# Reading a nanobody interface with UbiX, variant by variant

The target is the flavin prenyltransferase UbiX from Gemmatimonadota, and the binder is a 113-residue nanobody.

Target sequence: MRPSSAPTGLSVLSCFWVPSWIACYDASAQCAVRGCFGAAQALGATEATAHRAPRTPTPSARPSAPLSDAESEGALNRLPVILAITGASGAPYGVRLLEVLALHQVPTWLMISPHGWRLLAEECGITDDRGLKQATGGDWTSVRVFDDKDRGAEPASGSAKTAGMVICPCSMGTVAAIAHGTSRSLIERAADVVLKERRRLVLVPRETPLSLVHLRNLTLATEAGAVVLPAAPGFYHKPQQVRDLVDFVVQRVVDHLGLDIALVKRWEGNS

Starting nanobody: QVQLVESGGGLVQPGRSLRLSCAASGYDISGSTLAWYRQAPGKQRELVASISRKGSTDYADSVKGRFTISRDNGKNTVYLQMNSLKPEDTAVYYCNVLVRNYWGQGTQVTVSS

Here is the predicted structure of the unmutated complex.
Amino acid sequence: MRPSSAPTGLSVLSCFWVPSWIACYDASAQCAVRGCFGAAQALGATEATAHRAPRTPTPSARPSAPLSDAESEGALNRLPVILAITGASGAPYGVRLLEVLALHQVPTWLMISPHGWRLLAEECGITDDRGLKQATGGDWTSVRVFDDKDRGAEPASGSAKTAGMVICPCSMGTVAAIAHGTSRSLIERAADVVLKERRRLVLVPRETPLSLVHLRNLTLATEAGAVVLPAAPGFYHKPQQVRDLVDFVVQRVVDHLGLDIALVKRWEGNS
Amino acid sequence: QVQLVESGGGLVQPGRSLRLSCAASGYDISGSTLAWYRQAPGKQRELVASISRKGSTDYADSVKGRFTISRDNGKNTVYLQMNSLKPEDTAVYYCNVLVRNYWGQGTQVTVSS
């Protein structure tokens, strides 16, 4: 009997979160958590008598038609988002987020911790940049890769402008380092820079159960200005497959990064 | 239950060809990136070839031009055509569904004179 890092049959048991139970739930077309922003709140202009039907359109799933040259130059000047993948269970969230960013040509600074690579291998079968690139659509023209050990790289500088950072998944050790400012790696240094420059920092922890120390560190990170966005997908949109659960969390991350990308139909109410 | 079953391995002489197959059951591969890995004795497992859901392929430098990955979604199967085999291609070959991380049990390929 061969136990291995290539567990067939045997590791299938670890993947039982999938499909059969989800397939039973598609009773209606209603889905998606209400998008936090682009949506309903601003529906001031209405067709009076209709009692204010929401007029703010659901943000599009996607990038509009190809931009003009001036808009393309603006897009080329768009600030990068830092994406870090660390050693918490939930590597598929990080892979899917990277895929979404790459497909939409969002400038992305990618960094993966040593334990992040371990989880990519263990959970996703992804052992190097080539496999990751293929699993994320095969086009990394908008992606720059940084070595987590290179603390002197561009993301470590306050003068390097970014649109923000997300750590997905985020280990509780990384949360602790950020909460206490230890700054031992490029990921931790980049997060420190993002916080001191008052840019968006989204942390996607996955840890269960949580110890008191974990809860205190999450509190400290929140007080420091990070958004703590746990990898805790909802089920009210009646997911049909594992990807739907992943997209629930990734959509929230994208929203908190200020990106106009729709992966999940937004909830607009029962009317 | 998801199963991946590799077949087509064996003992062959240098310069010959083999075709590996990996048949999936309990999981529809059509939406996934599929990969072949290999592990030679005493070495770490390495990525040999991959194919995206849209058919885009990638190969390790050591096998470019000699190996071809393909998929048949209708048969729920991924293939590795291995031509011009060399002794250094001797390994256990595994198929994998990336991200979902399903693995086959492996099939032995031995290239020796």
């Amino acid at each position: 009997m061969r136990p291995s890092s290539a567990p067939t049959g045997l590791s299938v048991l670890s993947c039982f979160w999938v499909p059969s139970w989800i397939a039973c739930y598609d009773a209606s077309a209603q889905c998606a958590v209400r998008g936090c922003f682009g949506a309903a709140q601003a529906l001031g202009a209405t067709e009076a008598t209709a009692h204010r039907a929401p007029r703010t359109p659901t943000p599009s799933a996607r990038p509009s038609a190809p931009l003009s040259d001036a808009e393309s130059e603006g897009a080329l000047n768009r600030l990068p988002v830092i994406l870090a993948i660390t050693g918490a269970s939930g590597a598929p969230y990080g892979v899917r987020l990277l895929e979404v960013l790459a497909l939409h040509q969002v400038p992305t600074w990618l960094m993966i911790s040593p334990h992040g690579w371990r989880l990519l291998a263990e959970e996703c079968g992804i052992t190097d940049d080539r496999g990751l690139k293929q699993a994320t659509g095969g086009d990394w023209t908008s992606v720059r890769v940084f070595d987590d050990k290179d603390r002197g790289a561009e993301p470590a500088s306050g003068s390097a402008k970014t649109a923000g950072m997300v750590i997905c998944p985020c280990s509780m050790g990384t949360v602790a380092a950020i909460a206490h400012g230890t700054s031992r790696s490029l990921i931790e240094r980049a997060a420190d820079v993002v916080l001191k420059e008052r840019r968006r920092l989204v942390l996607v922890p996955r840890e269960t159960p949580l110890s008191l120390v974990h809860l205190r560190n999450l509190t400290l990170a929140t007080e420091a200005g990070a958004v703590v966005l746990p990898a805790a997908p909802g089920f009210y949109h009646k997911p049909q497959q594992v990807r739907d659960l992943v997209d629930f969390v990734v959509q929230r991350v994208v929203d908190h990064l200020g990106l106009d990308i729709a992966l999940v139909k937004r909830w607009e109410g029962n009317s | 239950q998801v199963q991946l079953v590799e077949s087509g391995g064996g003992l062959v002489q240098p310069g010959r060809s083999l075709r590996l197959s990996c048949a999936a059951s309990g999981y529809d591969i059509s939406g996934s990136t599929l990969a072949w890995y290999r592990q030679a004795p005493g070495k770490q497992r390495e990525l040999v070839a991959s194919i995206s859901r849209k058919g885009s392929t990638d190969y390790a430098d050591s096998v470019k031009g000699r190996f071809t990955i393909s998929r048949d979604n209708g048969k729920n199967t991924v293939y590795l055509q291995m031509n011009s085999l060399k002794p250094e291609d001797t390994a256990v070959y595994y198929c994998n569904v990336l991200v979902r991380n399903y693995w086959g049990q492996g099939t032995q390929v031995t290239v020796s004179s």

Residues are numbered sequentially along each chain, not by an antibody scheme. All structures and binding changes here come from a prediction model, with nothing measured in the lab.

The starting design sits against the target's stretch from E122 to Q134. The nanobody's CDR3 lies along target E122 to I126, while its framework residues Y37 and L47 meet target T127 and R130. From CDR2, S50 and S56 hydrogen-bond to target Q134, and D58 forms a salt bridge with target R130. Each variant is compared with the best design so far, called the parent sequence.

## 1. V97->W

Q: What does V97->W do at the base of CDR3?

A: Predicted affinity falls sharply. The valine only grazes target C124, and with tryptophan the model cannot place the nanobody reliably. The large ring may not fit the space beneath the loop.

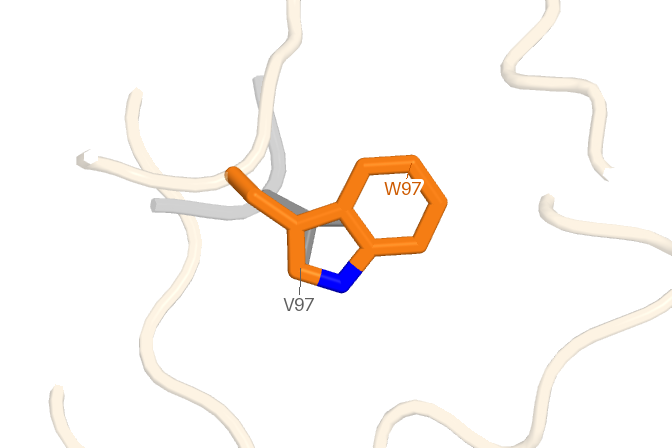
V97->W laid onto the parent's pose, with the old side chain gray and the new one orange; target residues, blue in these close-ups, are too distant to appear here. Throughout, dashed lines are the polar contacts of just the one model drawn; the description keeps to bonds found in a majority of the models.

## 2. R100->P

Q: How does CDR3 take R100->P?

A: The variant is far inferior by the score. The arginine just brushes target E123 and V242, yet proline leaves no dependable pose. Its ring restricts the backbone and may distort the loop between binder V99 and N101, which both hydrogen-bond to the target.

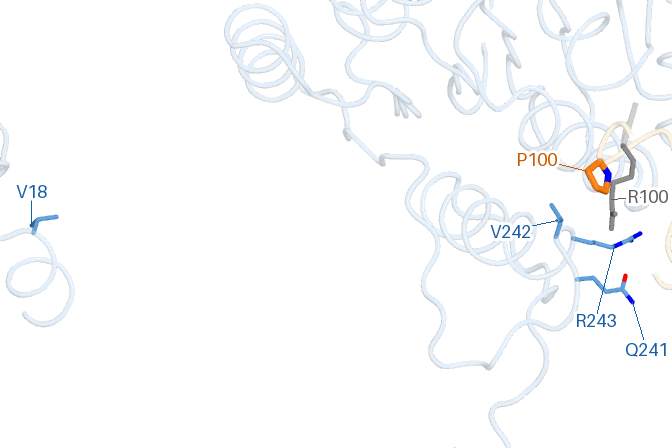
R100->P beside target V18, Q241, V242 and R243.

## 3. R100->E

Q: What about R100->E at the same position?

A: Predicted binding is stronger, and this variant becomes the parent sequence. Glutamate makes no lasting target contact, and binder R53 now sits near the like-charged target R243, so the contacts don't explain the gain. Possibly a negative charge suits the neighborhood of R243, without proline's backbone constraint.

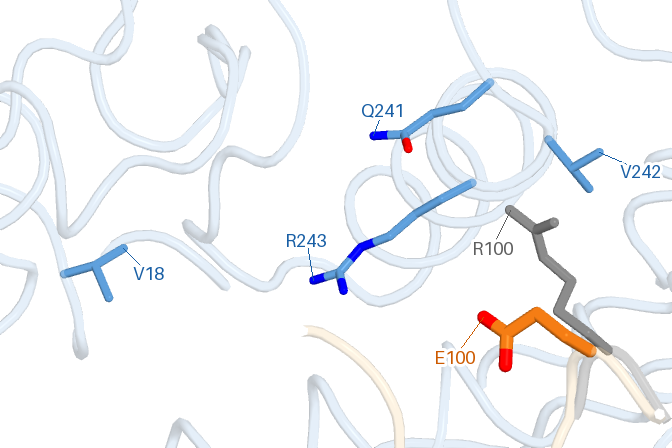
R100->E with target V18, Q241, V242 and R243.

## 4. T33->H

Q: What happens with T33->H in CDR1?

A: The mutation is predicted to be harmful. Like threonine, histidine rests against target Q134 and A135 and hydrogen-bonds to the Q134 backbone, and it adds a bond to the A135 backbone. However, binder L98 loses its packing against target G125, G131 and A135. The bulkier ring may gain its bond at that neighbor's expense.

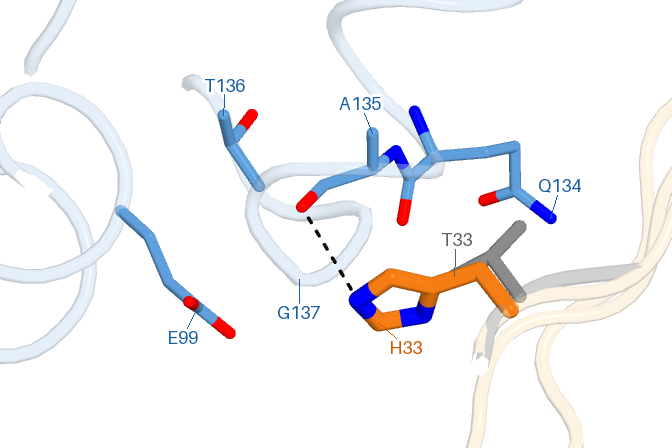
T33->H near target E99 and Q134 to G137.

## 5. L98->H and N101->Q

Q: How do L98->H and N101->Q fare together in CDR3?

A: Predicted binding is much weaker. In the parent sequence, L98 covers target G125, I126, G131 and A135, while N101 hydrogen-bonds to the backbone of target E122 and G125. The variant has no trustworthy pose. A polar ring could spoil the packing, or a longer amide could overshoot its partners, but the two effects cannot be separated.

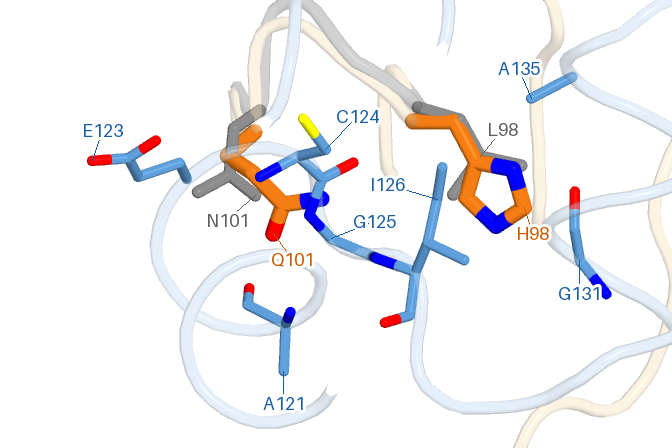
L98->H and N101->Q laid onto the parent's pose, among target A121, E123 to I126, G131 and A135.

## 6. S52->Y

Q: What comes of S52->Y in CDR2?

A: Predicted affinity drops steeply. Serine hardly reaches target Q134, whereas tyrosine hydrogen-bonds to target E99 and lies against it and G137. Binder V99 also gains contact with target P92. But binder T33 loses its bond to the target's Q134 backbone, and binder L98 leaves target G125, suggesting that the ring disturbs more valuable contacts than it adds.

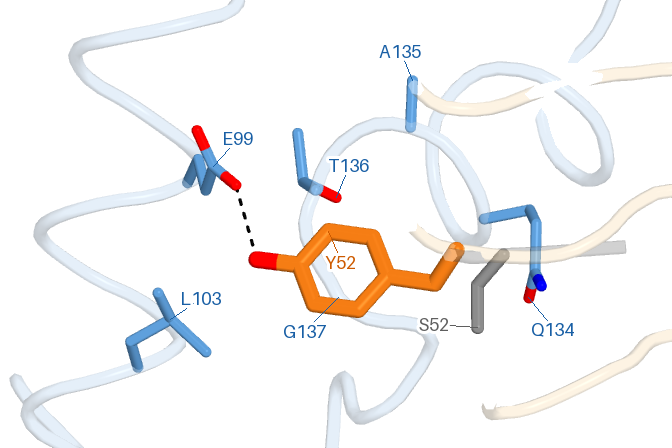
S52->Y with target E99, L103 and Q134 to G137.

## 7. Y59->D

Q: Does Y59->D in CDR2 change the prediction?

A: Yes, it is inferior by the score. The parent's tyrosine only skims target R130, while the aspartate hydrogen-bonds to it through backbone. No salt bridge appears, and the contacts don't account for the decline.

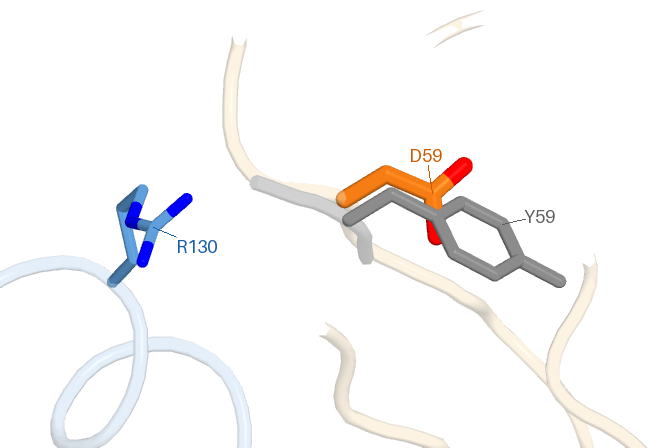
Y59->D next to target R130.

## 8. S52->T

Q: How does S52->T compare?

A: Predicted affinity rises, and the mutation is carried forward. Where serine made only glancing contact with target Q134, threonine nestles against both Q134 and G137. One extra methyl group seems to fill a small gap without the disruption seen with tyrosine.

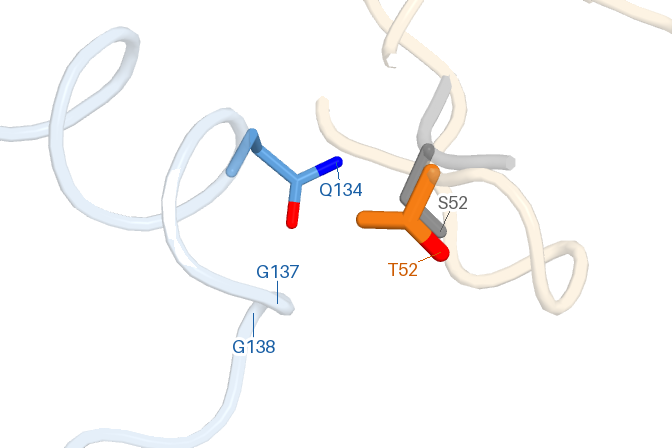
S52->T beside target Q134, G137 and G138.

## 9. G31->D and T52->N

Q: What follows from G31->D in CDR1 together with T52->N in CDR2?

A: The pair is superior by the score, and both join the parent sequence. Asparagine trades threonine's packing for a hydrogen bond to the backbone of target G137, a natural role for an amide. Binder G31 lay just within reach of target R243, and D31 holds no consistent contact. Elsewhere, binder Y37 gains a hydrogen bond to target T127, and binder L98 gains packing against target I126. Neither mutation can take the credit alone.

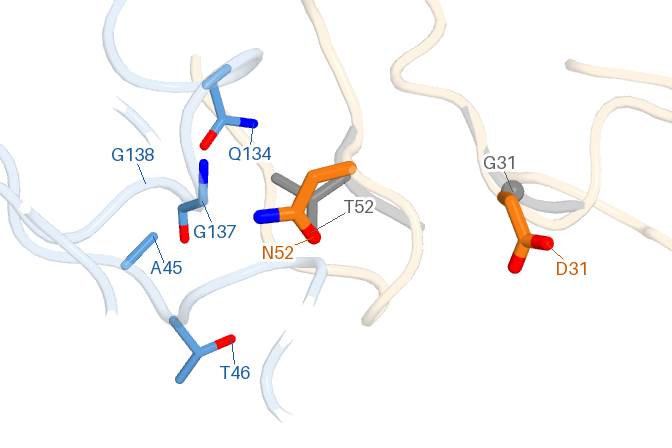
G31->D and T52->N, with the parent laid onto the new pose, near target A45, T46, Q134, G137 and G138.

## 10. T33->E

Q: What is the effect of T33->E?

A: It is predicted to be very harmful. Glutamate keeps threonine's contact with target A135 but loses both the packing and the backbone hydrogen bond at target Q134. The nanobody shifts, and its L98 comes away from target I126, G131 and A135. As with histidine, a larger side chain here appears to unseat that leucine.

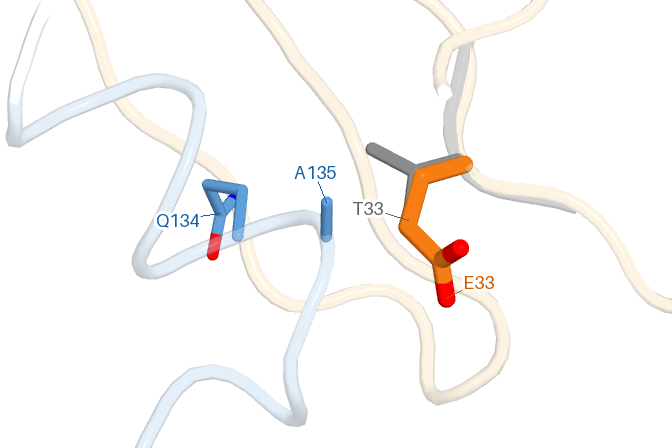
T33->E by target Q134 and A135, with the parent laid onto the new pose.

## 11. D58->E

Q: Does D58->E, which keeps the charge in CDR2, matter?

A: It does: predicted binding is far weaker. Aspartate lies against target R130 and Q134 and forms a salt bridge with R130. Glutamate retains only the Q134 contact, and binder Y37 loses its bond to target T127. One more methylene probably puts the carboxylate out of position.

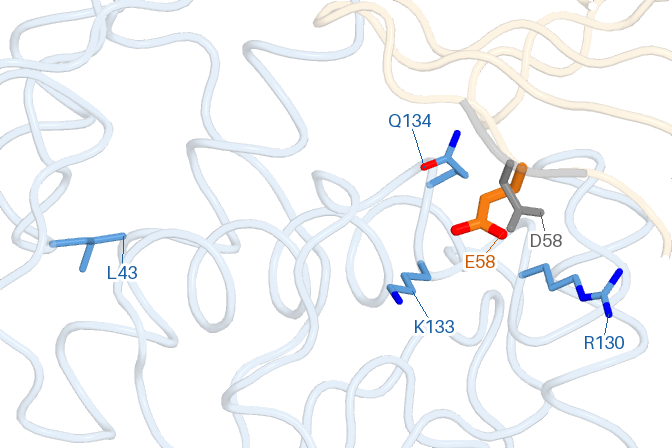
D58->E among target L43, R130, K133 and Q134.

## 12. V99->L and N101->G

Q: How does CDR3 respond to V99->L with N101->G?

A: The variant is markedly inferior by the score. Leucine preserves valine's backbone hydrogen bond with target C124 and adds hydrophobic contact with target P92 and V95. Glycine gives up asparagine's bonds to the target's E122 and G125 backbone, along with its close fit against E123 and C124. That loss is a plausible cause, though neither mutation is tested alone.

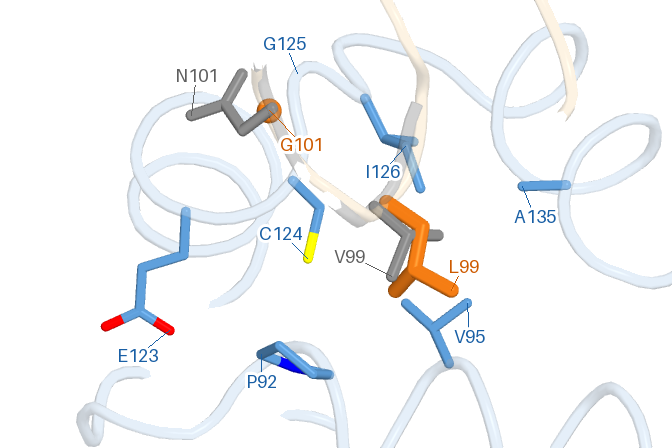
V99->L and N101->G with target P92, V95, E123 to I126 and A135.

## 13. T33->Y and N101->H

Q: What about T33->Y in CDR1 combined with N101->H in CDR3?

A: Predicted affinity falls a long way. Both original residues hydrogen-bond to target backbone, T33 at Q134 and N101 at E122 and G125. With rings in their place, the model finds no convincing arrangement. Either could be crowding its site.

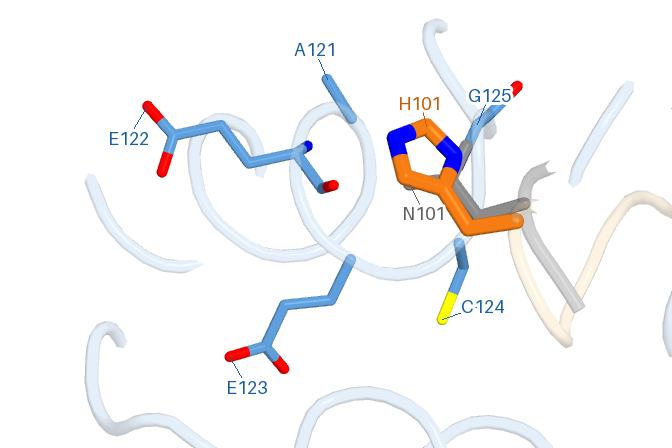
N101->H alongside target A121 to G125.

## 14. N52->S

Q: What happens when N52->S restores the starting serine?

A: Predicted binding weakens, so asparagine stays. The hydrogen bond to the target's G137 backbone disappears, serine makes only marginal contact with target Q134, and the pose moves. Serine seems too short to bridge the gap. This favors asparagine over serine, but does not reveal what binder D31 contributes.

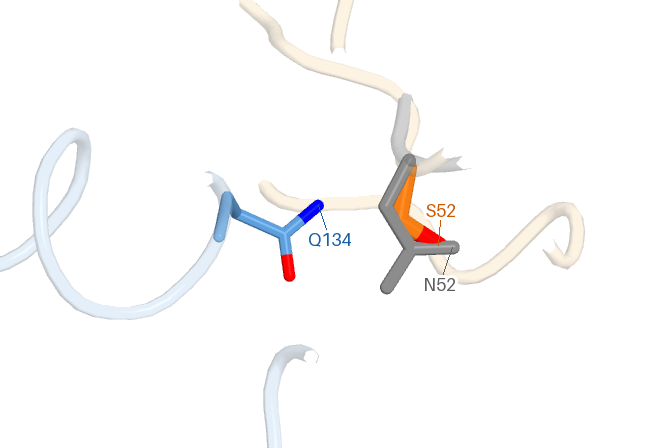
N52->S near target Q134, with the parent laid onto the new pose.

## What this target wants

The best design is variant 9, which carries G31->D, S52->N and R100->E. It is far superior to the start by the score, and its interface is predicted with confidence.

Final nanobody: QVQLVESGGGLVQPGRSLRLSCAASGYDISDSTLAWYRQAPGKQRELVASINRKGSTDYADSVKGRFTISRDNGKNTVYLQMNSLKPEDTAVYYCNVLVENYWGQGTQVTVSS

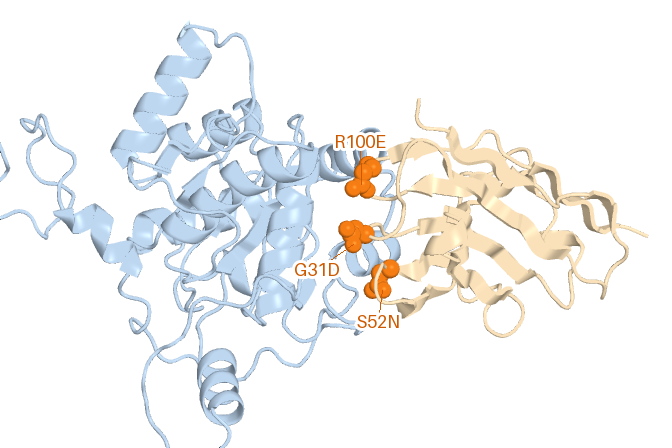
The final complex, with the target pale blue, the binder pale orange and the side chains that differ from the start as orange spheres.

The predictions favor compact polar side chains that meet the target's backbone: binder T33 at target Q134, N52 at target G137, and N101 at target E122 and G125, although N101 is only ever changed alongside another residue. Binder position 58 needs aspartate's short reach to pair with target R130.

Hydrophobic binder L98 covers target G125, I126, G131 and A135, and several weaker-scoring variants loosen that fit. Binder V99 supplies a backbone bond to target C124. Binder Y37, L47, S50 and S56, all untested, complete the contacts around target T127, R130 and Q134. Glutamate is preferred to arginine at binder position 100, while D31's role remains unresolved.

The predictions argue against large aromatics at binder positions 52 and 97, histidine or glutamate at 33, glutamate at 58, aspartate at 59 and proline at 100. On this surface, they favor new contacts that leave the existing ones in place.